Nanobody variants against a mycobacterial STAS domain-containing protein

The target was a STAS domain-containing protein from Mycobacteriaceae.

Target sequence: MTFRRPRTRRRHRDRARFVCRVEHSTTIVAVRGDIDGSNAYDLLQEARGRTVIRHAPLILDLTAVTFLGADGLRTLLAISRRHASTAPPWIVVPGRAASRLLQIGDTARQIPTAESVHEALTILFWDDLVNG

Starting nanobody, numbered sequentially along the chain: QVQLVESGGGLVQAGGSLRLSCAASGSISNFYFMGWYRQAPGKQRELVAAIFLKRKPRYADSVKGRFTLSRDNAKNTVYLQMNSLKPEDTAVYYCNVRTRDRYWGQGTQVTVSS

Computed backbone of the complex, before any changes:
């Protein structure tokens, strides 16, 4: 009988995929799969890389996230608390799984959200509309 | 739970000024978006001016340099100062604020005659 190894212990990076694209001068980082303690740091690194290091607006698209654990929530809160007013703006599109957790855990309403990537682009697209 | 009341609209001649107010029934310090939209007859609602994540205000190109968005956290009020008004600024103006929930005012009419 062949024993299958637990995926969560050996494949923490493989539990989620981060796909990056650019629309209207805004970086969209789409996350698919599960965010837990094994990969929450990768989420933080993606957000910091886009908003601080590359100095670009960020949409964090979590609509394809199937599970967002407490470490994922702590990561989103840390991004929000560390977000300097001089850094480019960011916004989360949480989807079903993340929305439930944000309702319970983001009691100070610190994490900016939109209901869709389109709405998020409309809010952030201001630079293109205003400058174009 | 949050009520918004817009005021300050009215009839004004071209070149004139108006100041719109949007008073909230609760604190606005936690809102991540505060903005003004407008809708002219037969047109889609458009975003005119907004503050996002306490950053400096942004404006549509059509109003840049003429309109100024500001806020008074002590009075829980957002203002839109509209100078050098043009007939094409005629519209119903709506205040919008966002937390995880979205709140809209009832609108205030601005009419600019030629």
């Amino acid at each position: 009988m062949t024993f299958r190894r637990p995926r969560t212990r050996r494949r923490h990076r493989d539990r989620a995929r981060f796909v990056c694209r650019v629309e209207h001068s805004t970086t969209i980082v789409a996350v698919r799969g599960d965010i837990d303690g094994s990969n929450a740091y990768d989420l933080l690194q993606e957000a910091r890389g886009r908003t601080v290091i590359r100095h670009a607006p960020l949409i964090l698209d979590l609509t394809a996230v199937t599970f967002l654990g407490a470490d994922g929530l702590r990561t989103l809160l840390a991004i929000s608390r560390r977000h300097a007013s001089t850094a480019p703006p960011w916004i989360v599109v949480p989807g079903r799984a993340a929305s439930r957790l944000l309702q319970i855990g983001d009691t100070a309403r610190q994490i900016p959200t939109a209901e869709s990537v389109h709405e998020a682009l409309t809010i952030l697209f201001w630079d293109d509309l205003v400058n174009g | 739970q949050v009520q918004l009341v817009e005021s300050g609209g009215g009839l004004v001649q071209a070149g004139g000024s108006l100041r719109l107010s949007c008073a909230a029934s609760g604190s606005i310090s936690n809102f991540y978006f505060m903005g003004w939209y407008r809708q002219a007859p037969g047109k889609q609602r458009e975003l005119v001016a907004a503050i996002f994540l306490k950053r400096k205000p942004r404006y549509a190109d059509s109003v840049k340099g003429r309109f100024t968005l500001s806020r008074d956290n002590a009075k829980n009020t957002v203002y839109l100062q509209m100078n050098s008004l043009k007939p094409e600024d005629t519209a119903v103006y709506y205040c919008n604020v966002r937390t995880r929930d979205r709140y809209w005012g009832q609108g205030t009419q601005v009419t600019v005659s030629s």

All structures and binding changes described here were computed for each variant rather than measured.

The first trial changed the nanobody's phenylalanine 52 to leucine, in CDR2, and was predicted to diminish binding. Neither this variant nor the starting design had a reliable pose on the target, so contacts could not explain the result.

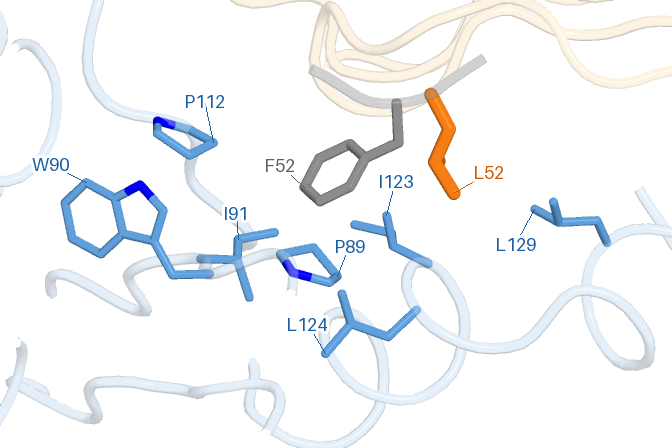
Phenylalanine 52 to leucine near target Pro89, Ile91 and Ile123, with the old side chain gray, the new one orange and target residues blue. These views use one predicted model apiece and draw its polar contacts as dashes; some don't hold up in repeat predictions, and the text doesn't count them.

Trial 2, tyrosine 32 to serine in CDR1, was also predicted to diminish binding. It removed an aromatic ring, but the nanobody's placement remained too uncertain to assign a cause.

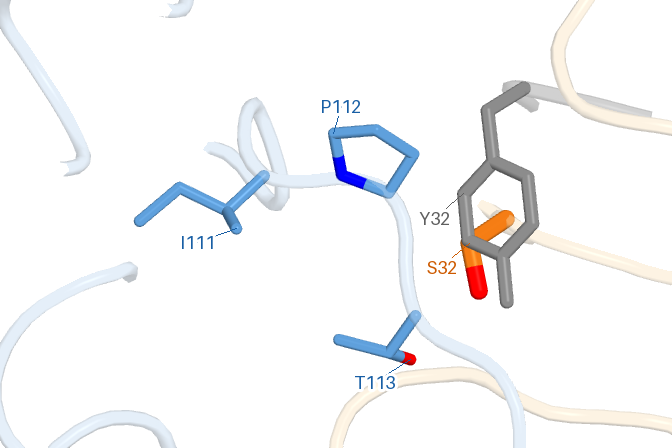
Tyrosine 32 to serine, with target Ile111, Pro112 and Thr113.

Trial 3 combined tyrosine 32 to serine, phenylalanine 52 to tyrosine, tyrosine 59 to methionine and arginine 102 to tyrosine. The set was predicted to diminish binding, again without a dependable pose.

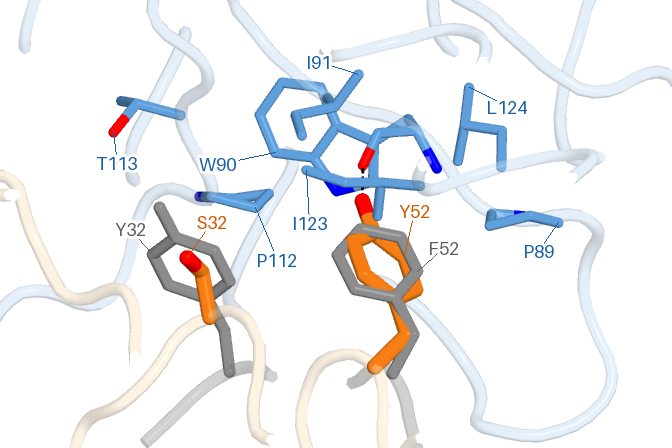
Phenylalanine 52 to tyrosine and tyrosine 32 to serine, with target Trp90, Pro112 and Thr113.

In trial 4, arginine 58 to histidine in CDR2 was predicted to diminish binding. The complex was still poorly defined, and the starting design remained the running best.

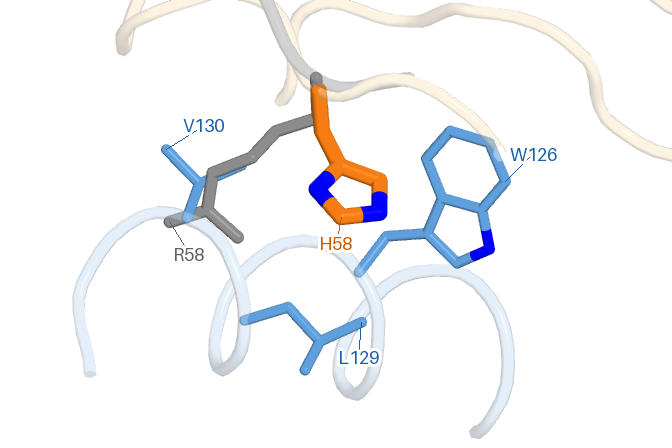
Arginine 58 to histidine near target Trp126, Leu129 and Val130, with the old binder laid onto the new pose.

Trial 5 changed threonine 99 to asparagine in CDR3 and was predicted to boost binding greatly. A well-defined pose appeared, in which Asn99 lay against the target's Arg109 and hydrogen-bonded to it. A neutral amide suits an arginine neighbor and may have helped settle the loop, although one local contact need not explain the whole gain. This variant became the running best.

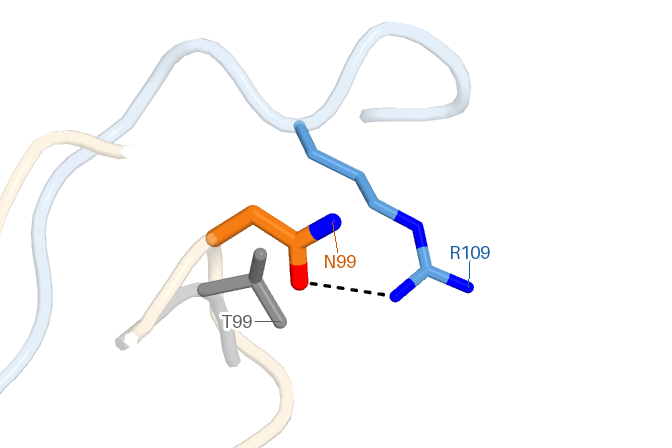
Threonine 99 to asparagine, with target Arg109.

Trial 6 made four changes: tyrosine 32 to histidine, phenylalanine 52 to tyrosine, arginine 55 to tyrosine and arginine 100 to methionine. Together they were predicted to boost binding, and all were carried forward. His32 stayed against target Pro112 but hydrogen-bonded to the backbone of Arg109 instead of to Thr113. Tyr52 remained in the hydrophobic patch formed by target Pro89, Ile91, Pro112, Ile123 and Leu124, adding a hydrogen bond to the Trp90 backbone. In the neighboring target loop, Tyr55 exchanged the arginine's bond to the Ser85 backbone for one to His83, while keeping the Ala87 and Pro89 contacts.

In CDR3, Arg100 had bonded to the backbone of target Asp106 but placed a positive charge near Arg109. The uncharged Met100 instead rested against target Ser99, Leu102, Gln103 and Thr113. Relief of repulsion plausibly helped, but no single change could be credited. Nanobody Asn99 also lost its hydrogen bond to Arg109, suggesting that this bond was dispensable.

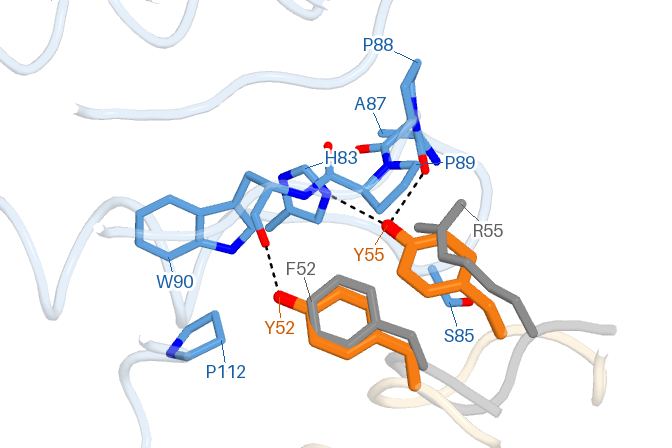
Phenylalanine 52 to tyrosine and arginine 55 to tyrosine, with target His83, Ala87, Pro89 and Trp90.

Arginine 98 to lysine in CDR3, tested in trial 7, was predicted to boost binding and joined the running best. Arg98 had formed a salt bridge with target Glu119 and touched Ile123, whereas Lys98 hydrogen-bonded to the Thr113 backbone. Elsewhere, nanobody Tyr59 and Asp61 gained hydrogen bonds to target Asn131, while Arg102 lost its salt bridge with target Glu115 and Met100 left Thr113. The slimmer lysine may have let the nanobody seat differently, with the distant gains outweighing the lost charge pairs.

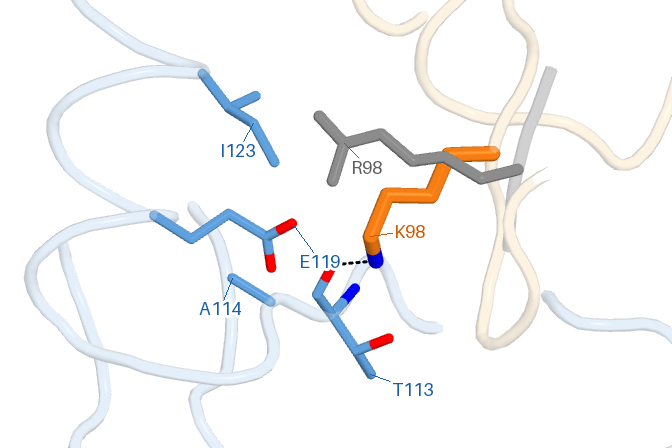
Arginine 98 to lysine, with target Thr113, Glu119 and Ile123.

Trial 8 combined tyrosine 55 to phenylalanine, tyrosine 59 to arginine, asparagine 99 to serine and arginine 102 to aspartate. These were predicted to diminish binding sharply. Phe55, lacking a hydroxyl, lost the hydrogen bonds to target His83 and the Ala87 and Pro88 backbone. Arg59 lost the bond to target Asn131, while Ser99 kept the Arg109 contact. Asp102 replaced a salt bridge to target Glu119 with a negative charge close to both Glu115 and Glu119. Repulsion and lost hydrogen bonds were both plausible causes, even though nanobody Lys98 now paired with Glu119.

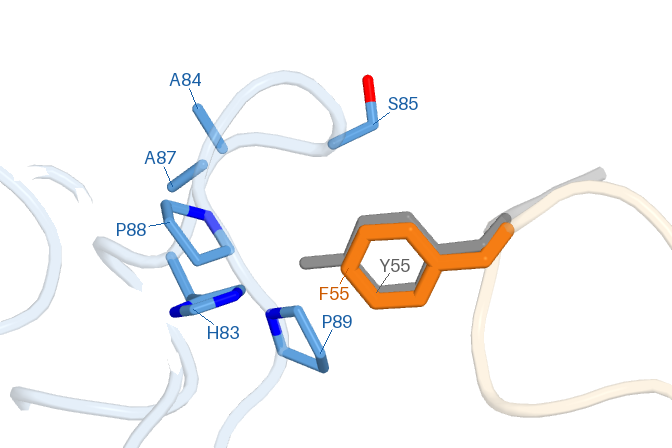
Tyrosine 55 to phenylalanine, with target His83, Ala87, Pro88 and Pro89.

Trial 9 changed tyrosine 52 to tryptophan, lysine 54 to aspartate, lysine 98 to tyrosine and methionine 100 to serine, and was predicted to diminish binding greatly. Trp52, though larger, lost contact with target Pro89 and Leu124 and the bond to the Trp90 backbone. Asp54 found no stable partner where lysine had reached target His83 and Ser85. Tyr98 lay along target Thr113 to Glu115 without the lysine's hydrogen bond, and Ser100 traded the methionine's broad packing for a backbone bond to target Gln103. The penalty could not be divided among these losses.

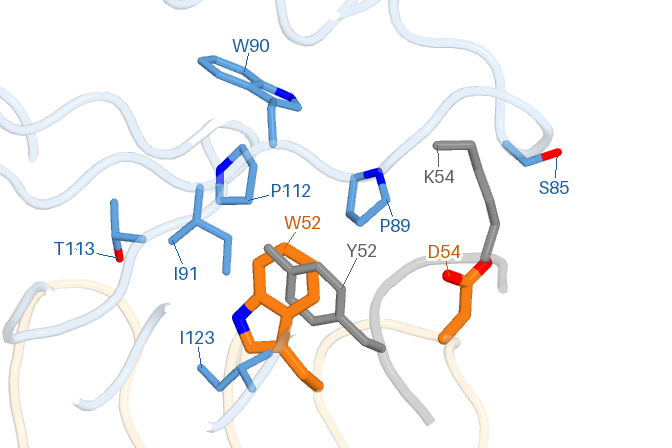
Tyrosine 52 to tryptophan and lysine 54 to aspartate, with target Ser85, Pro89, Trp90 and Ile91.

In trial 10, leucine 53 to isoleucine in CDR2 was predicted to diminish binding markedly. Leu53 had only grazed target Trp90 and Pro112, and Ile53 packed against Pro112, so the local contacts did not explain the loss. Nanobody Ala50, Tyr55 and Tyr59, however, lost contacts with target Trp126, Pro88 and Asn131, respectively. Branching close to the backbone may have disturbed the loop.

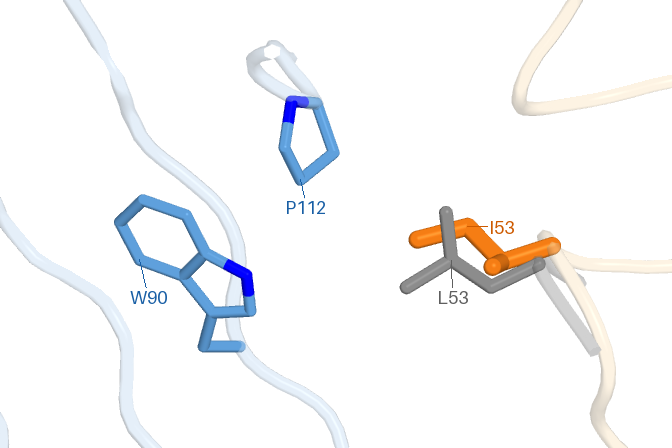
Leucine 53 to isoleucine, with target Trp90 and Pro112.

Trial 11 changed arginine 58 to tyrosine, which was predicted to diminish binding substantially. Arg58 had hydrogen-bonded to the backbone of target Ile123 and Leu124, lain against Trp126 and formed a salt bridge with Asp127. Tyr58 kept only the Trp126 contact, and the nearby bonds to target Asn131 disappeared. A neutral ring apparently could not replace a group that supplied both charge and hydrogen-bond donors to this helix.

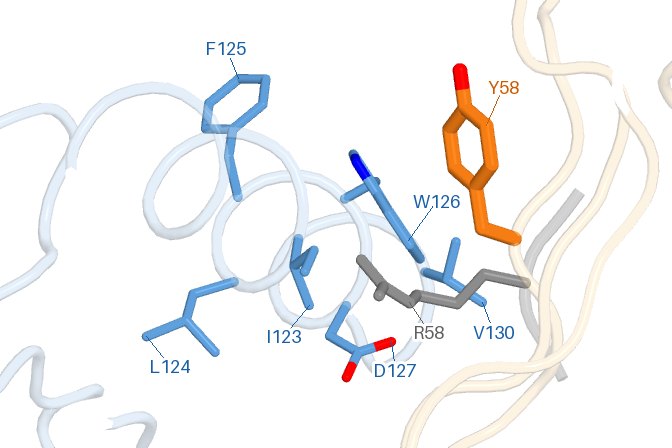
Arginine 58 to tyrosine, with target Ile123, Leu124, Trp126 and Asp127.

For tyrosine 55 to methionine, in trial 12, the prediction was also for greatly diminished binding. Met55 still touched target Pro89 but made none of the hydrogen bonds to His83, Ala87 or Pro88, and nanobody Arg58 lost its salt bridge. As a lone change, it suggested that hydrophobic packing was not enough at this loop.

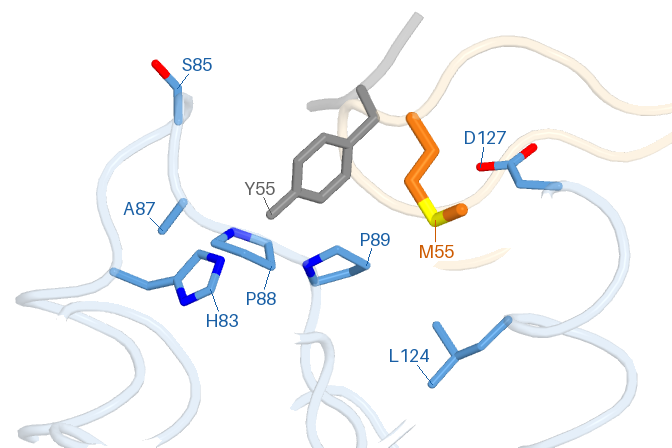
Tyrosine 55 to methionine, with target His83, Ala87, Pro88 and Pro89.

Trial 13 combined histidine 32 to phenylalanine, phenylalanine 33 to tyrosine, tyrosine 55 to arginine and methionine 100 to tyrosine, and was predicted to diminish binding strongly. Phe32 lost the bond to the target's Arg109 backbone, while Tyr33 kept the contact with target Ile123. Arg55 still hydrogen-bonded to the His83 loop, and Tyr100 gained a bond to target Asp106. These local contacts offered little explanation, although nanobody Ala50, Arg58 and Tyr59 each lost a contact near the target's C-terminus.

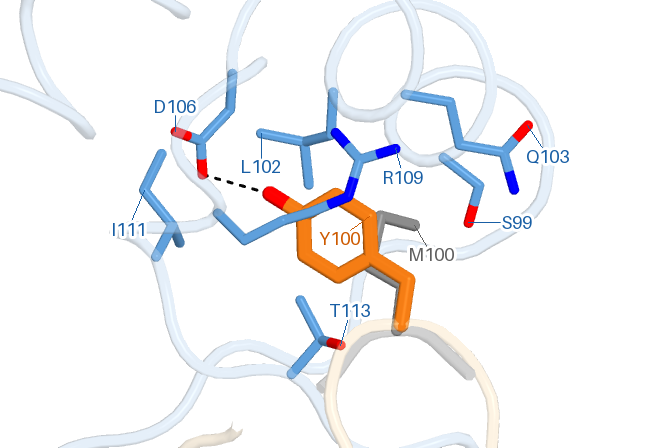
Methionine 100 to tyrosine, with target Leu102, Gln103, Asp106 and Arg109.

Trial 14, arginine 58 to valine, was predicted to diminish binding by a wide margin. Val58 touched target Trp126 and Asp127 but could form neither the salt bridge nor the backbone bonds, and nanobody Asp61 lost its bonds to Asn131. New bonds from nanobody Asn30 to the target's Ala108 and Arg109 backbone evidently did not compensate.

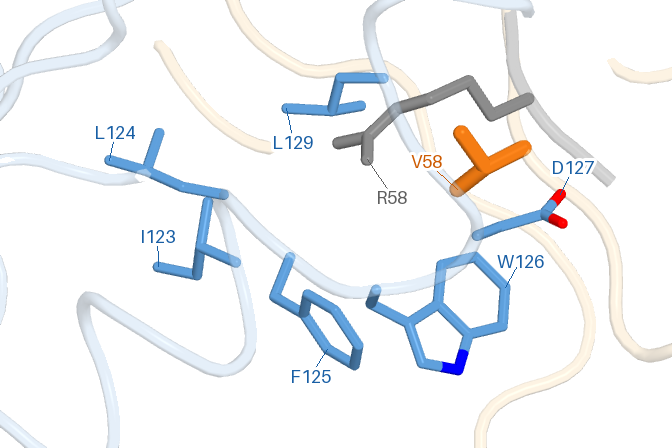
Arginine 58 to valine, with target Ile123, Leu124, Trp126 and Asp127.

In trial 15, tyrosine 59 to lysine in CDR2 was predicted to diminish binding. Lys59 only brushed target Trp126, and the bonds from nanobody positions 59 and 61 to target Asn131 were lost. Because Tyr59 had bonded through its backbone, its ring probably acted indirectly, by positioning this segment.

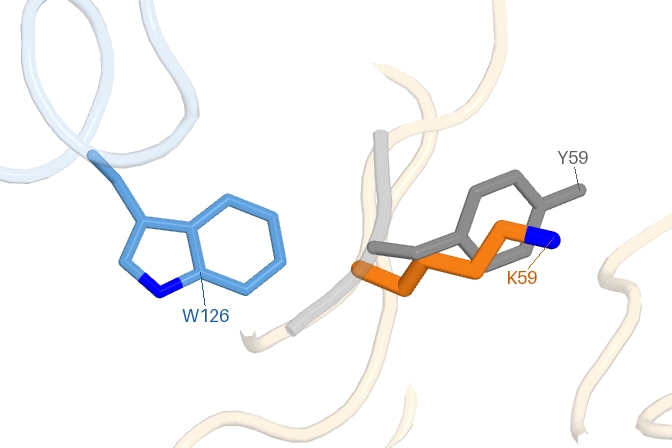
Tyrosine 59 to lysine, with target Trp126.

Trial 16 changed leucine 53 to methionine, tyrosine 55 to glutamate, arginine 58 to aspartate and asparagine 99 to aspartate. The combination was predicted to diminish binding severely, and no reliable pose remained. Acidic side chains at 55 and 58 could not have donated the earlier hydrogen bonds, and Asp58 might have repelled target Asp127, but these explanations could not be checked against contacts.

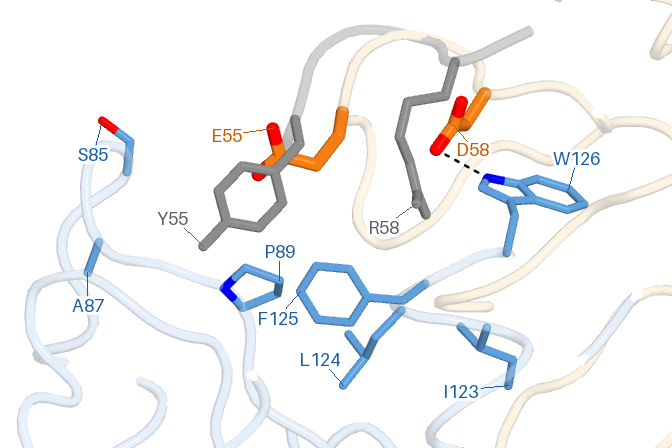
Arginine 58 to aspartate and tyrosine 55 to glutamate, with target Ala87, Pro89, Ile123 and Trp126.

The best design overall came from trial 7 and carried His32, Tyr52, Tyr55, Lys98, Asn99 and Met100. It had a confidently modelled interface and was predicted to bind far better than the starting nanobody.

Final sequence: QVQLVESGGGLVQAGGSLRLSCAASGSISNFHFMGWYRQAPGKQRELVAAIYLKYKPRYADSVKGRFTLSRDNAKNTVYLQMNSLKPEDTAVYYCNVKNMDRYWGQGTQVTVSS

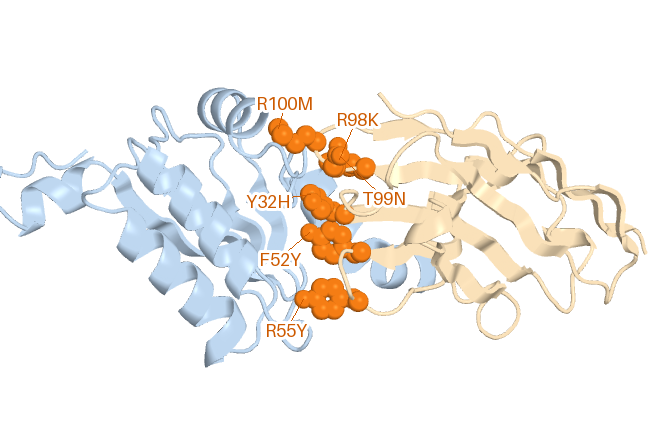
The final complex, with the target pale blue, the nanobody pale orange and side chains that differ from the start as orange spheres.

For this target, the predictions favored an interface built largely on CDR2. Single changes supported arginine at nanobody position 58, for target Asp127 and the adjacent backbone, and tyrosine at 55, to both pack and hydrogen-bond against the His83 loop. They also supported leucine at 53, tyrosine at 59, lysine at 98 and asparagine at 99, the last beside target Arg109. Evidence from combined changes was less direct, but favored tyrosine at 52 in the hydrophobic patch, histidine at 32, uncharged methionine at 100 and a positive residue at 102 facing target Glu119. The predictions argued against acidic residues near target Glu115, Glu119 or Asp127, purely hydrophobic replacements at 55 or 58, and isoleucine at 53.